The target is a DNA-binding transcriptional regulator of the MerR family.

Target sequence: MDLSIGEVAQRSGLSVHALRFYEREGLFVNPVRRLSNGRRIYHEEDLEWLAICTKLRSSGMSLAVIRQYIELVRQGPGNEHERLELLRRHQNHVEAQIRELQGTLDVMRNKVRIYEDHVARGEADRLWNPSHPDTEQRSEPPCSASQEITQPIRRPRTHAHQDR

Starting binder sequence: MSFKELLERLDEDGDDEIVDEAIDRAMSRFLDGGNVEELEELASYLIKSDNEDVIKDLAYYFYMRAEDSDNEEQREVYLRMKERLQEHLQ

The predicted pose of the binder on its target:
């Protein structure tokens, strides 16, 4: 069944602009074909691949790695071990990111706990202050929550925010 | 074909393939040598021509490149280009 770019956009939930981007970046297993009048033509299996690509992108997988996966698929059956290894490496990467984020969250929970204790006791002027020497004898300087940028995060949700 | 000649083809035709070629050319110069001039020229040309559909395509393109890039300097360029194009669309 032949599908237009507009029909694919409606059924996939992707914009026409995203579909053009996918084509440009080699994210279709089969090259997008054109009719004699230049219009793009798609098939049902393209929708299946778009769903897979969308899931992989939402997991934080880079376009380069997704292209590697697509190349393995284009080669046909017999390379399932390679596909698994590629997916396993990404799984390990995501698990490492989760551990890193949990560590950041633990730091912030501790800072919040310290501030909650001081606010509850009316001791906010004892929090970290460069001109207030008593705060340096406490075990931890206070942290401004808006300034905690200890980790560069490649967030998987960013790929899920494509409603353009 | 020169980049200026390629941009003149955008005015006459607006063909998806010409847009793709212009993007490929400008991106190759940027990625290979850090030269942003053709990217900026492409954006300026599209804004002047007020071709909203192509401007949306290019804004989405830069958005996706920014999201996928590990290179902070390149990401900054992509975000600047995206924001410039989006401001025109309002």
């Amino acid at each position: 069944m032949d599908l237009s770019i507009g029909e694919v956009a409606q059924r996939s939930g992707l914009s026409v602009h995203a579909l053009r981007f996918y084509e440009r970046e080699g994210l279709f297993v089969n090259p997008v074909r054109r009719l004699s009048n230049g219009r793009r033509i798609y098939h049902e299996e393209d929708l299946e691949w778009l769903a897979i690509c969308t899931k992989l992108r939402s997991s934080g997988m880079s376009l380069a790695v997704i292209r590697q996966y697509i190349e393995l698929v284009r080669q046909g059956p017999g390379n399932e071990h390679e596909r698994l290894e590629l997916l396993r490496r990404h799984q390990n990467h995501v698990e490492a990111q989760i551990r890193e984020l949990q560590g950041t969250l633990d730091v912030m929970r501790n800072k919040v706990r310290i501030y909650e204790d001081h606010v509850a006791r009316g001791e906010a002027d004892r929090l970290w202050n460069p001109s207030h020497p008593d705060t340096e004898q406490r075990s931890e300087p206070p942290c401004s929550a808006s300034q905690e940028i200890t980790q560069p995060i490649r967030r998987p949700r960013t790929h899920a925010h494509q409603d353009r | 074909m020169s980049f200026k000649e390629l941009l003149e083809r955008l005015d006459e035709d607006g063909d998806d393939e010409i847009v793709d070629e212009a993007i490929d050319r400008a991106m190759s110069r940027f990625l290979d040598g850090g030269n942003v001039e053709e990217l900026e020229e492409l954006a300026s040309y599209l804004i002047k021509s007020d071709n909203e559909d192509v401007i949306k395509d290019l804004a989405y393109y830069f958005y996706m490149r920014a999201e996928d890039s590990d290179n902070e300097e390149q990401r900054e360029v992509y975000l600047r280009m995206k924001e410039r194009l989006q401001e025109h669309l309002q």

All structures and binding outcomes described here are computed predictions, and none comes from an experiment.

## Candidate 1: E67A

The binder mutation E67A is predicted to bind more weakly than the parent, the best design so far, which for now is the starting sequence. Glu67, on helix 4, only grazes the target's Arg154, Thr158 and His159, yet the alanine variant cannot be placed reliably on the target. Such slight contacts do not explain the loss. The mutation is dropped.

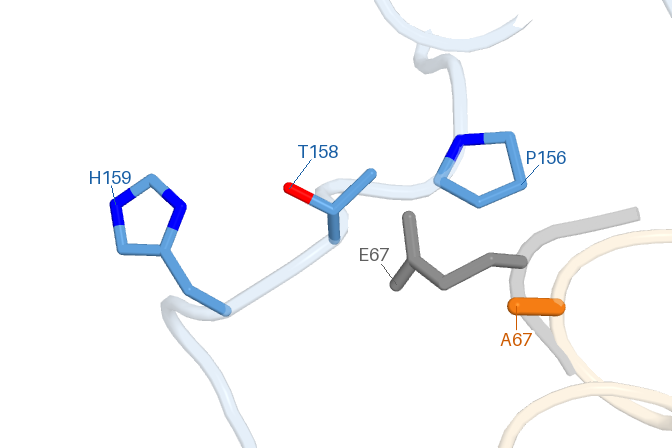
E67A near target Pro156, Thr158 and His159, with the old side chain gray, the new one orange and target residues blue. The close-ups each come from a single predicted structure, whose polar contacts are dashed; some don't hold up in repeat predictions, and the text doesn't count them.

## Candidate 2: I18F

I18F leaves the expected affinity about where it was. Neither isoleucine nor the larger phenylalanine makes a steady contact with the target from this spot on helix 2, and the parent stays.

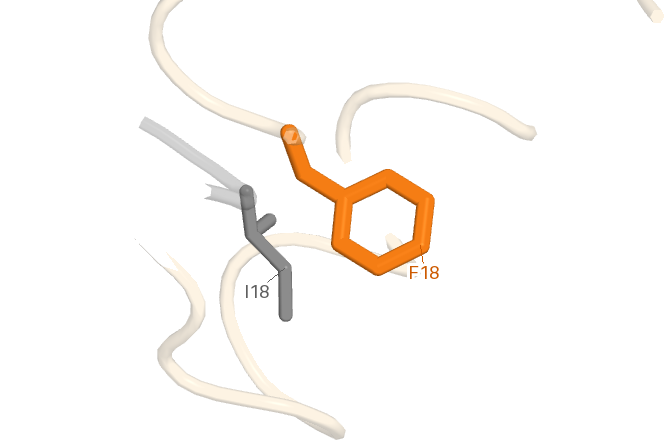
I18F, with no target residue near enough to draw.

## Candidate 3: E21G

With E21G, also on helix 2, predicted binding hardly changes, and the mutation is not kept. Neither residue engages the target consistently. Glycine usually costs a helix some stability, but no penalty is apparent here.

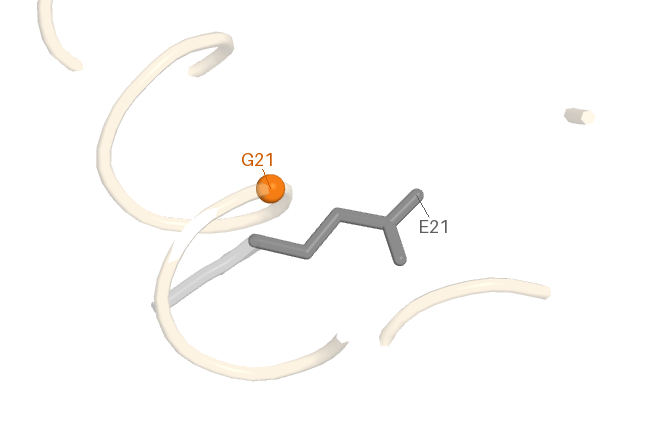
E21G, with no target residue within drawing distance.

## Candidate 4: D57E and K82R

Together, D57E and K82R are predicted to bind about as well as the parent, which is retained. On helix 4, Asp57 lies against the target's His17 and Arg20, hydrogen bonding to the first and forming a salt bridge with the second. The longer glutamate keeps that bridge and adds one to target Arg24, but gives up the hydrogen bond, while binder Asp53 loses its own bridge to Arg20. On helix 5, Lys82 sits near the like charge of target Arg164, whereas Arg82 has no steady partner. The gains and losses may simply cancel.

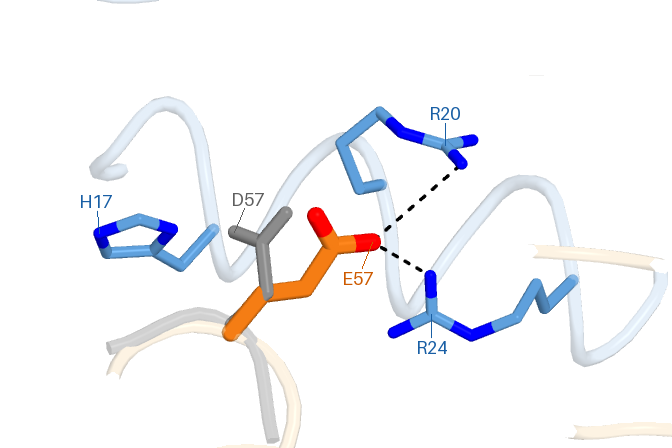
D57E beside target His17, Arg20 and Arg24.

## Candidate 5: D57E and M64Y

Combining D57E with M64Y is expected to reduce affinity sharply, so both are discarded. In the parent, Met64 on helix 4 rests against the target's Phe21 and Arg57, and Asp57 holds target His17 and Arg20. The variant has no dependable binding mode. Since D57E is tolerated in the previous pairing, I suspect the bulky, rigid tyrosine, although it is not tested alone.

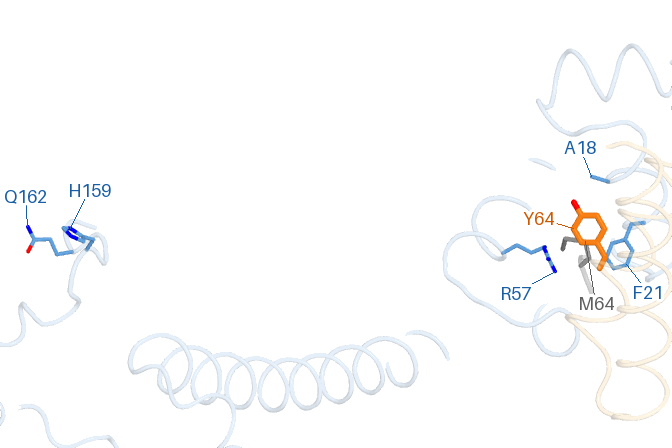
M64Y with target Ala18, Phe21, Arg57, His159 and Gln162.

## Candidate 6: S69K and Q86K

S69K with Q86K makes little difference to predicted affinity, and the parent stands. Ser69, in the loop after helix 4, hydrogen bonds through its backbone to target Arg154; Lys69 instead touches target Ser62 and hydrogen bonds to His93. Position 86 loses a glancing contact with target Arg164.

The binder also shifts. Its Asp57, Tyr61 and Arg65 gain contacts with target Arg24, Glu25 and Phe21, respectively, while its Asp24 and Asp53 lose their salt bridges and Met64 leaves target Arg57.

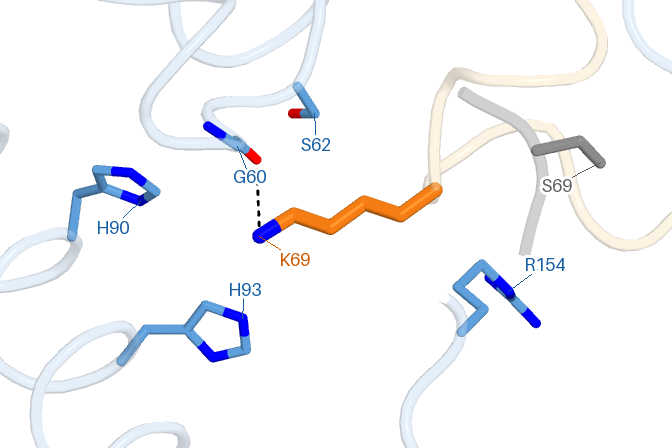
S69K among target Gly60, Ser62, His90, His93 and Arg154.

## Candidate 7: M64R

The M64R candidate is predicted to bind far more weakly and is set aside. Where methionine nestles against the target's Phe21 and Arg57, arginine yields no convincing complex. A likely reason is that it brings a positive charge up against that of Arg57.

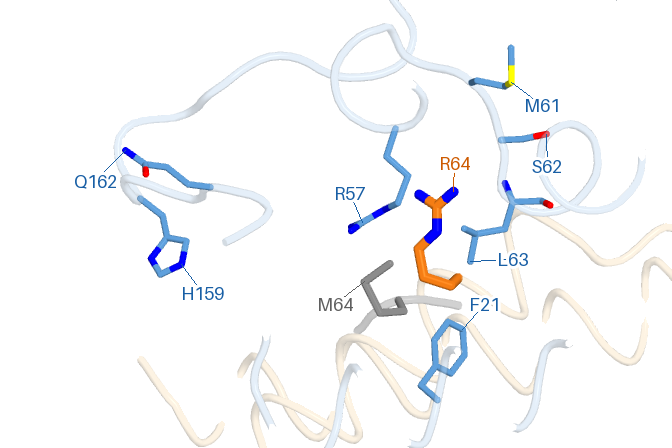
M64R near target residues including Phe21, Arg57 and Leu63.

## Candidate 8: Y60H and D68L

Expected affinity stays roughly level with Y60H and D68L, both on helix 4, and neither is carried forward. Tyr60 covers the target's His17, Ala18 and Phe21, while the smaller histidine reaches only the first two. Asp68 touches target Leu63 and hydrogen bonds to its backbone. Leu68 makes a backbone-to-backbone bond there and extends its packing to target Phe21 and Arg57. The binder shifts and trades several other contacts, so the idea that leucine compensates for the smaller ring is only an inference.

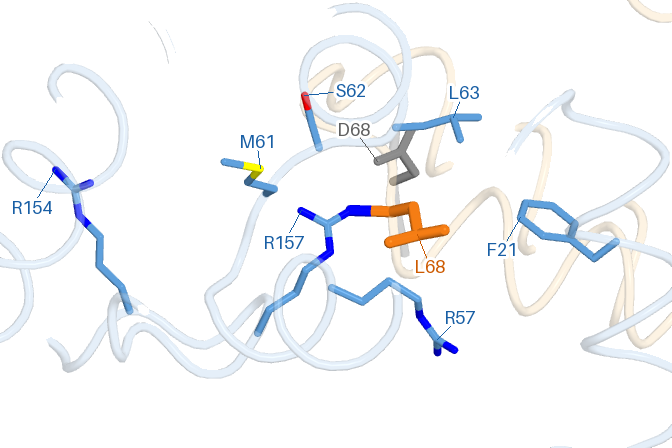
D68L near target residues including Phe21, Arg57, Ser62 and Leu63.

## Candidate 9: E17D

E17D is predicted to be essentially neutral for binding, so the parent is unchanged. Glu17 on helix 2 just brushes target Arg34, and the shorter aspartate forms a salt bridge with it. Ion pairs must repay the cost of shedding water, which may be why this one adds so little.

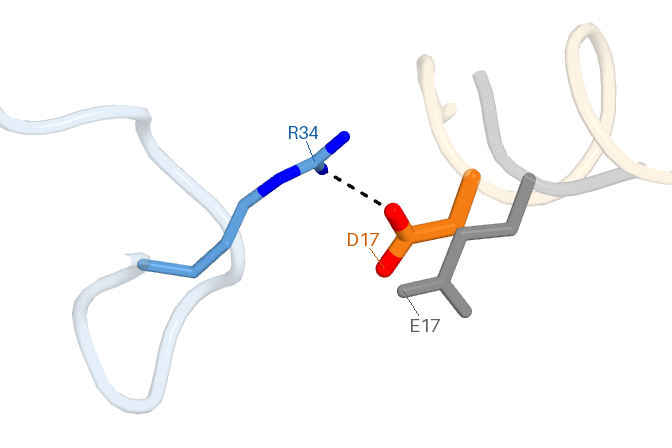
E17D next to target Arg34.

## Candidate 10: M64E

M64E is expected to enhance affinity, and this candidate becomes the parent. Glutamate preserves methionine's packing against target Phe21, but turns the contact with target Arg57 into a salt bridge and adds another to Arg157. Binder Asp68 also picks up Arg157. The site appears to suit a side chain with a nonpolar stem for the aromatic ring and an acidic tip for the arginines, which fits the poor result with M64R.

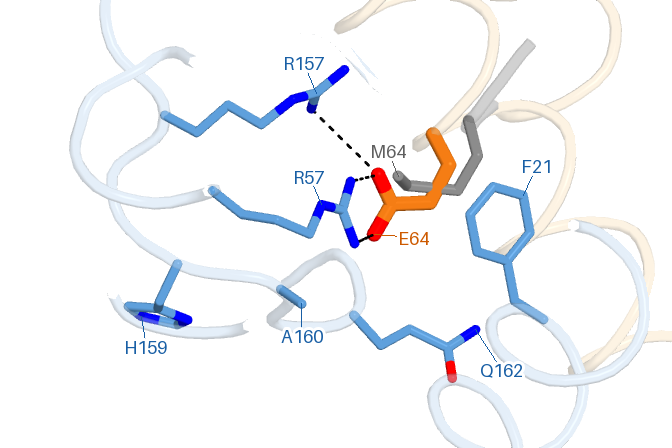
M64E near target residues including Phe21, Arg57 and Arg157.

## Candidate 11: D24V

A large drop in predicted affinity follows D24V, and the aspartate stays. Asp24, on helix 2, bridges to target Arg24 in the starting design but has no steady contact in the current parent. Even so, the valine variant finds no well-defined position on the target. The parent's contacts do not account for this; lost negative charge or valine's poor fit to helices could contribute.

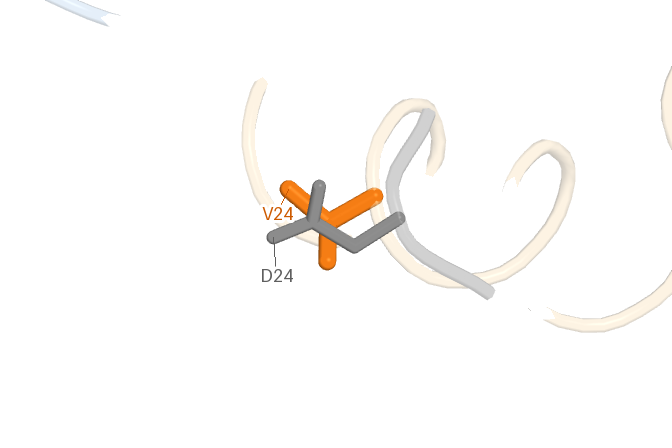
D24V, with the variant laid onto the parent's pose and no target residue close enough to draw.

## Candidate 12: E72Y

The E72Y candidate is expected to bind much like the parent and is not adopted. This helix 5 position has no lasting contact with the target as either glutamate or tyrosine. Binder Asp68 loses its bridge to target Arg157 at no evident cost, suggesting that this pair is dispensable.

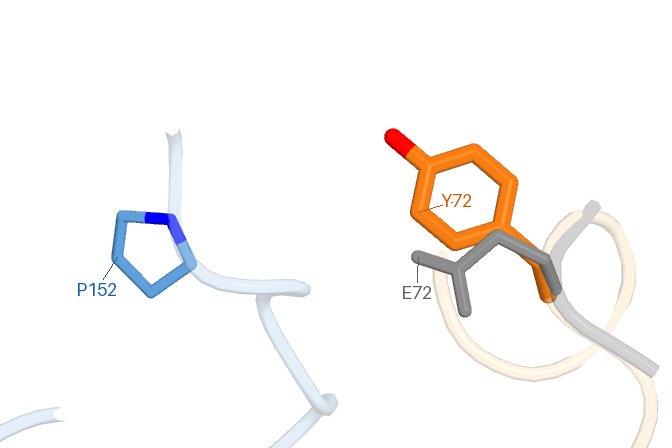
E72Y near target Pro152.

## Candidate 13: R65H

With R65H, the design is predicted to bind more tightly, and the mutation joins M64E in the parent. Arg65 on helix 4 by now only skims target Glu25, whereas histidine packs against target Phe21. Binder Asp68 also gains a salt bridge to target Arg57 and a contact with Ser62. Both the ring packing and the removal of a positive charge near an arginine-rich surface plausibly help.

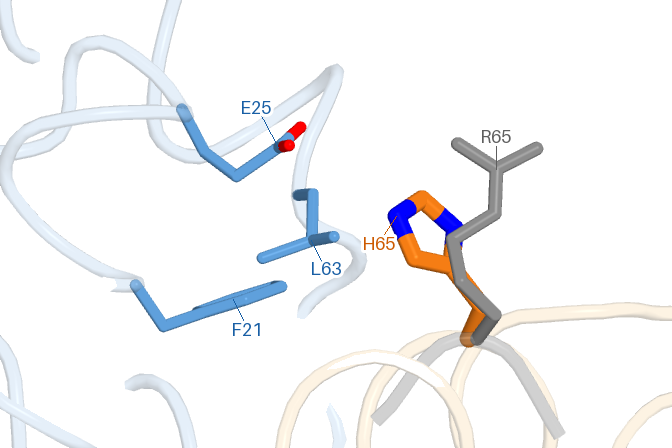
R65H with target Phe21, Glu25 and Leu63.

## Candidate 14: Y60G and Y63K

Y60G and Y63K together are expected to reduce affinity greatly and are rejected. In the parent, Tyr60 spans the target's His17, Ala18 and Phe21, while Tyr63, a turn along helix 4, only lightly meets target Thr158 and Gln162. No reliable complex emerges for the variant. Stripping away the Tyr60 ring seems the likelier cause, but glycine's flexibility and lysine's charge cannot be separated from it.

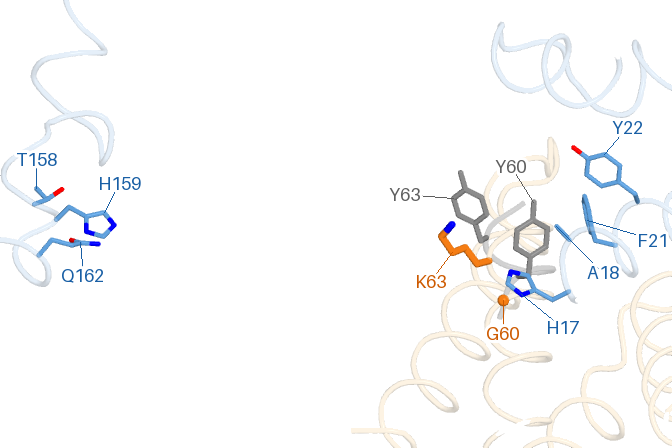
Y60G and Y63K near target residues including His17, Ala18, Phe21, Thr158 and Gln162.

## Candidate 15: S49L

Predicted binding is about the same with S49L, so the parent remains. Neither side chain at this helix 3 position holds on to the target. The bridge from binder Asp68 to target Arg157 again disappears without a clear penalty.

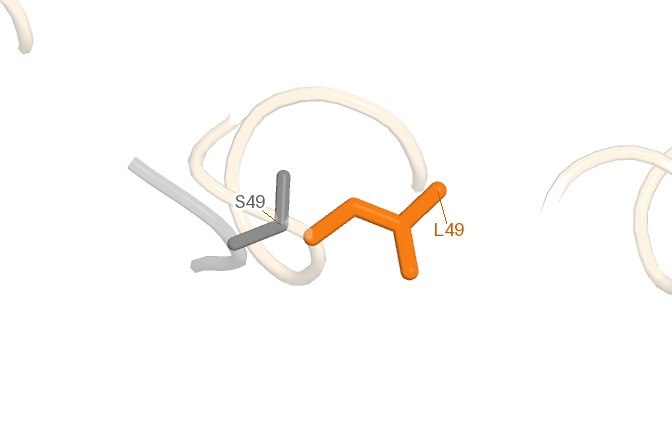
S49L, with no target residue in drawing range.

## Candidate 16: Y61M and E67K

The pair Y61M and E67K, both on helix 4, is expected to enhance affinity and passes into the parent. Tyr61 lies against the target's Phe21 and Arg24; methionine keeps only Phe21. Glu67 packs against target Arg157 and makes a backbone hydrogen bond to it, whereas Lys67 ends up near target Arg57, a nominally repulsive arrangement.

The binder shifts, its Glu64 gaining a backbone hydrogen bond to Arg57 as its Asp68 lets go of Arg157. That reseating may explain the gain better than either new side chain's contacts do, and neither mutation can be credited alone.

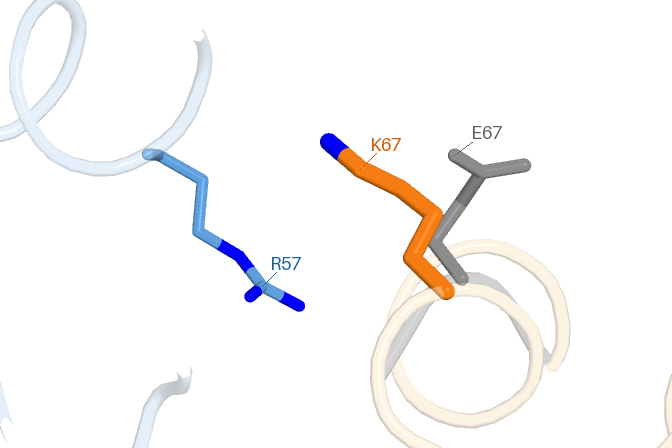
E67K beside target Arg57, with the old binder laid onto the new pose.

## Candidate 17: I18F and E21D

Carrying I18F and E21D, this candidate is predicted to bind more weakly and is not kept. Neither helix 2 position contacts the target steadily, before or after. Nevertheless the binder moves, and target Arg57 loses both the backbone hydrogen bond from Glu64 and the salt bridge from Asp68. Those losses could explain the outcome, but how the mutations produce them is unclear.

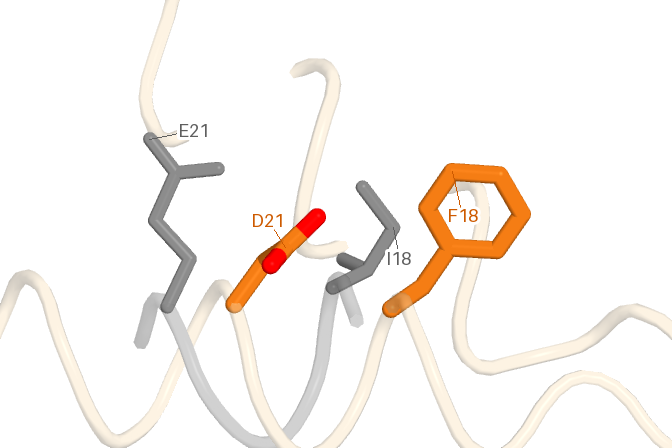
I18F and E21D, with no target residue near enough to show.

## Candidate 18: E64N

E64N is expected to reduce affinity by a wide margin, so glutamate is retained. Asparagine still touches target Phe21 and hydrogen bonds to target Arg57, but being neutral it cannot form the salt bridge. Binder His65 also leaves Phe21, Asp68 loses its bridge to Arg57, and Lys67 no longer sits near that arginine. Glutamate's charge and reach appear to support this whole patch.

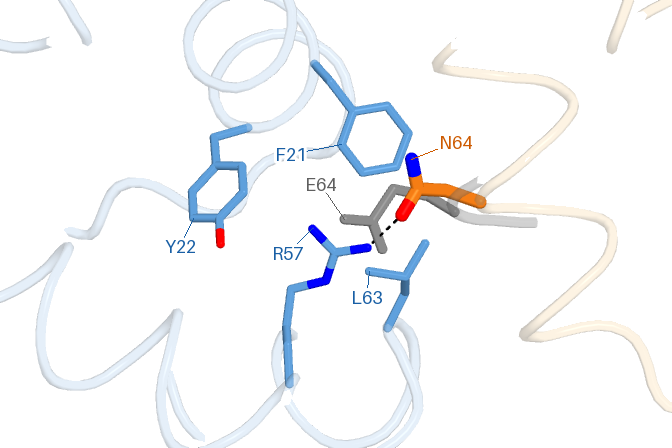
E64N with target Phe21, Tyr22, Arg57 and Leu63.

## The resulting design

The best design overall is candidate 16, which carries Y61M, M64E, R65H and E67K. It is predicted to bind far more tightly than the starting binder, with a confidently modelled interface.

Final binder sequence: MSFKELLERLDEDGDDEIVDEAIDRAMSRFLDGGNVEELEELASYLIKSDNEDVIKDLAYMFYEHAKDSDNEEQREVYLRMKERLQEHLQ

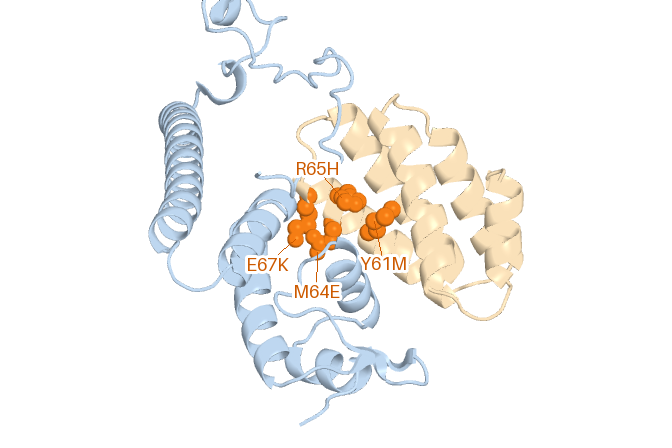
The final complex, with the target pale blue, the binder pale orange and side chains that differ from the start as orange spheres.

## What this target wants

The predictions favor an acidic face on binder helices 2 and 4, combined with close packing around target Phe21. On helix 2, Asp16 pairs with target Arg34 and Arg40, while Asp20, Ile23 and Asp24 gather around target Arg24. On helix 4, Asp53 and Asp57 pair with target Arg20, and Lys56, Asp57 and Tyr60 meet target His17.

The clearest preference is for glutamate at binder position 64, touching Phe21 and bridging to target Arg57. Binder Asp68 shares that arginine and hydrogen bonds to the backbone of target Leu63. Around Phe21, the models favor a ring at binder position 60, histidine at 65 and methionine at 61, the last tested only alongside Lys67.

They argue against arginine, asparagine and probably tyrosine at 64, valine at 24, alanine at 67, and the pairs Y60G with Y63K and I18F with E21D. Mutations away from the interface bring no predicted gain, and an extra salt bridge does not guarantee one.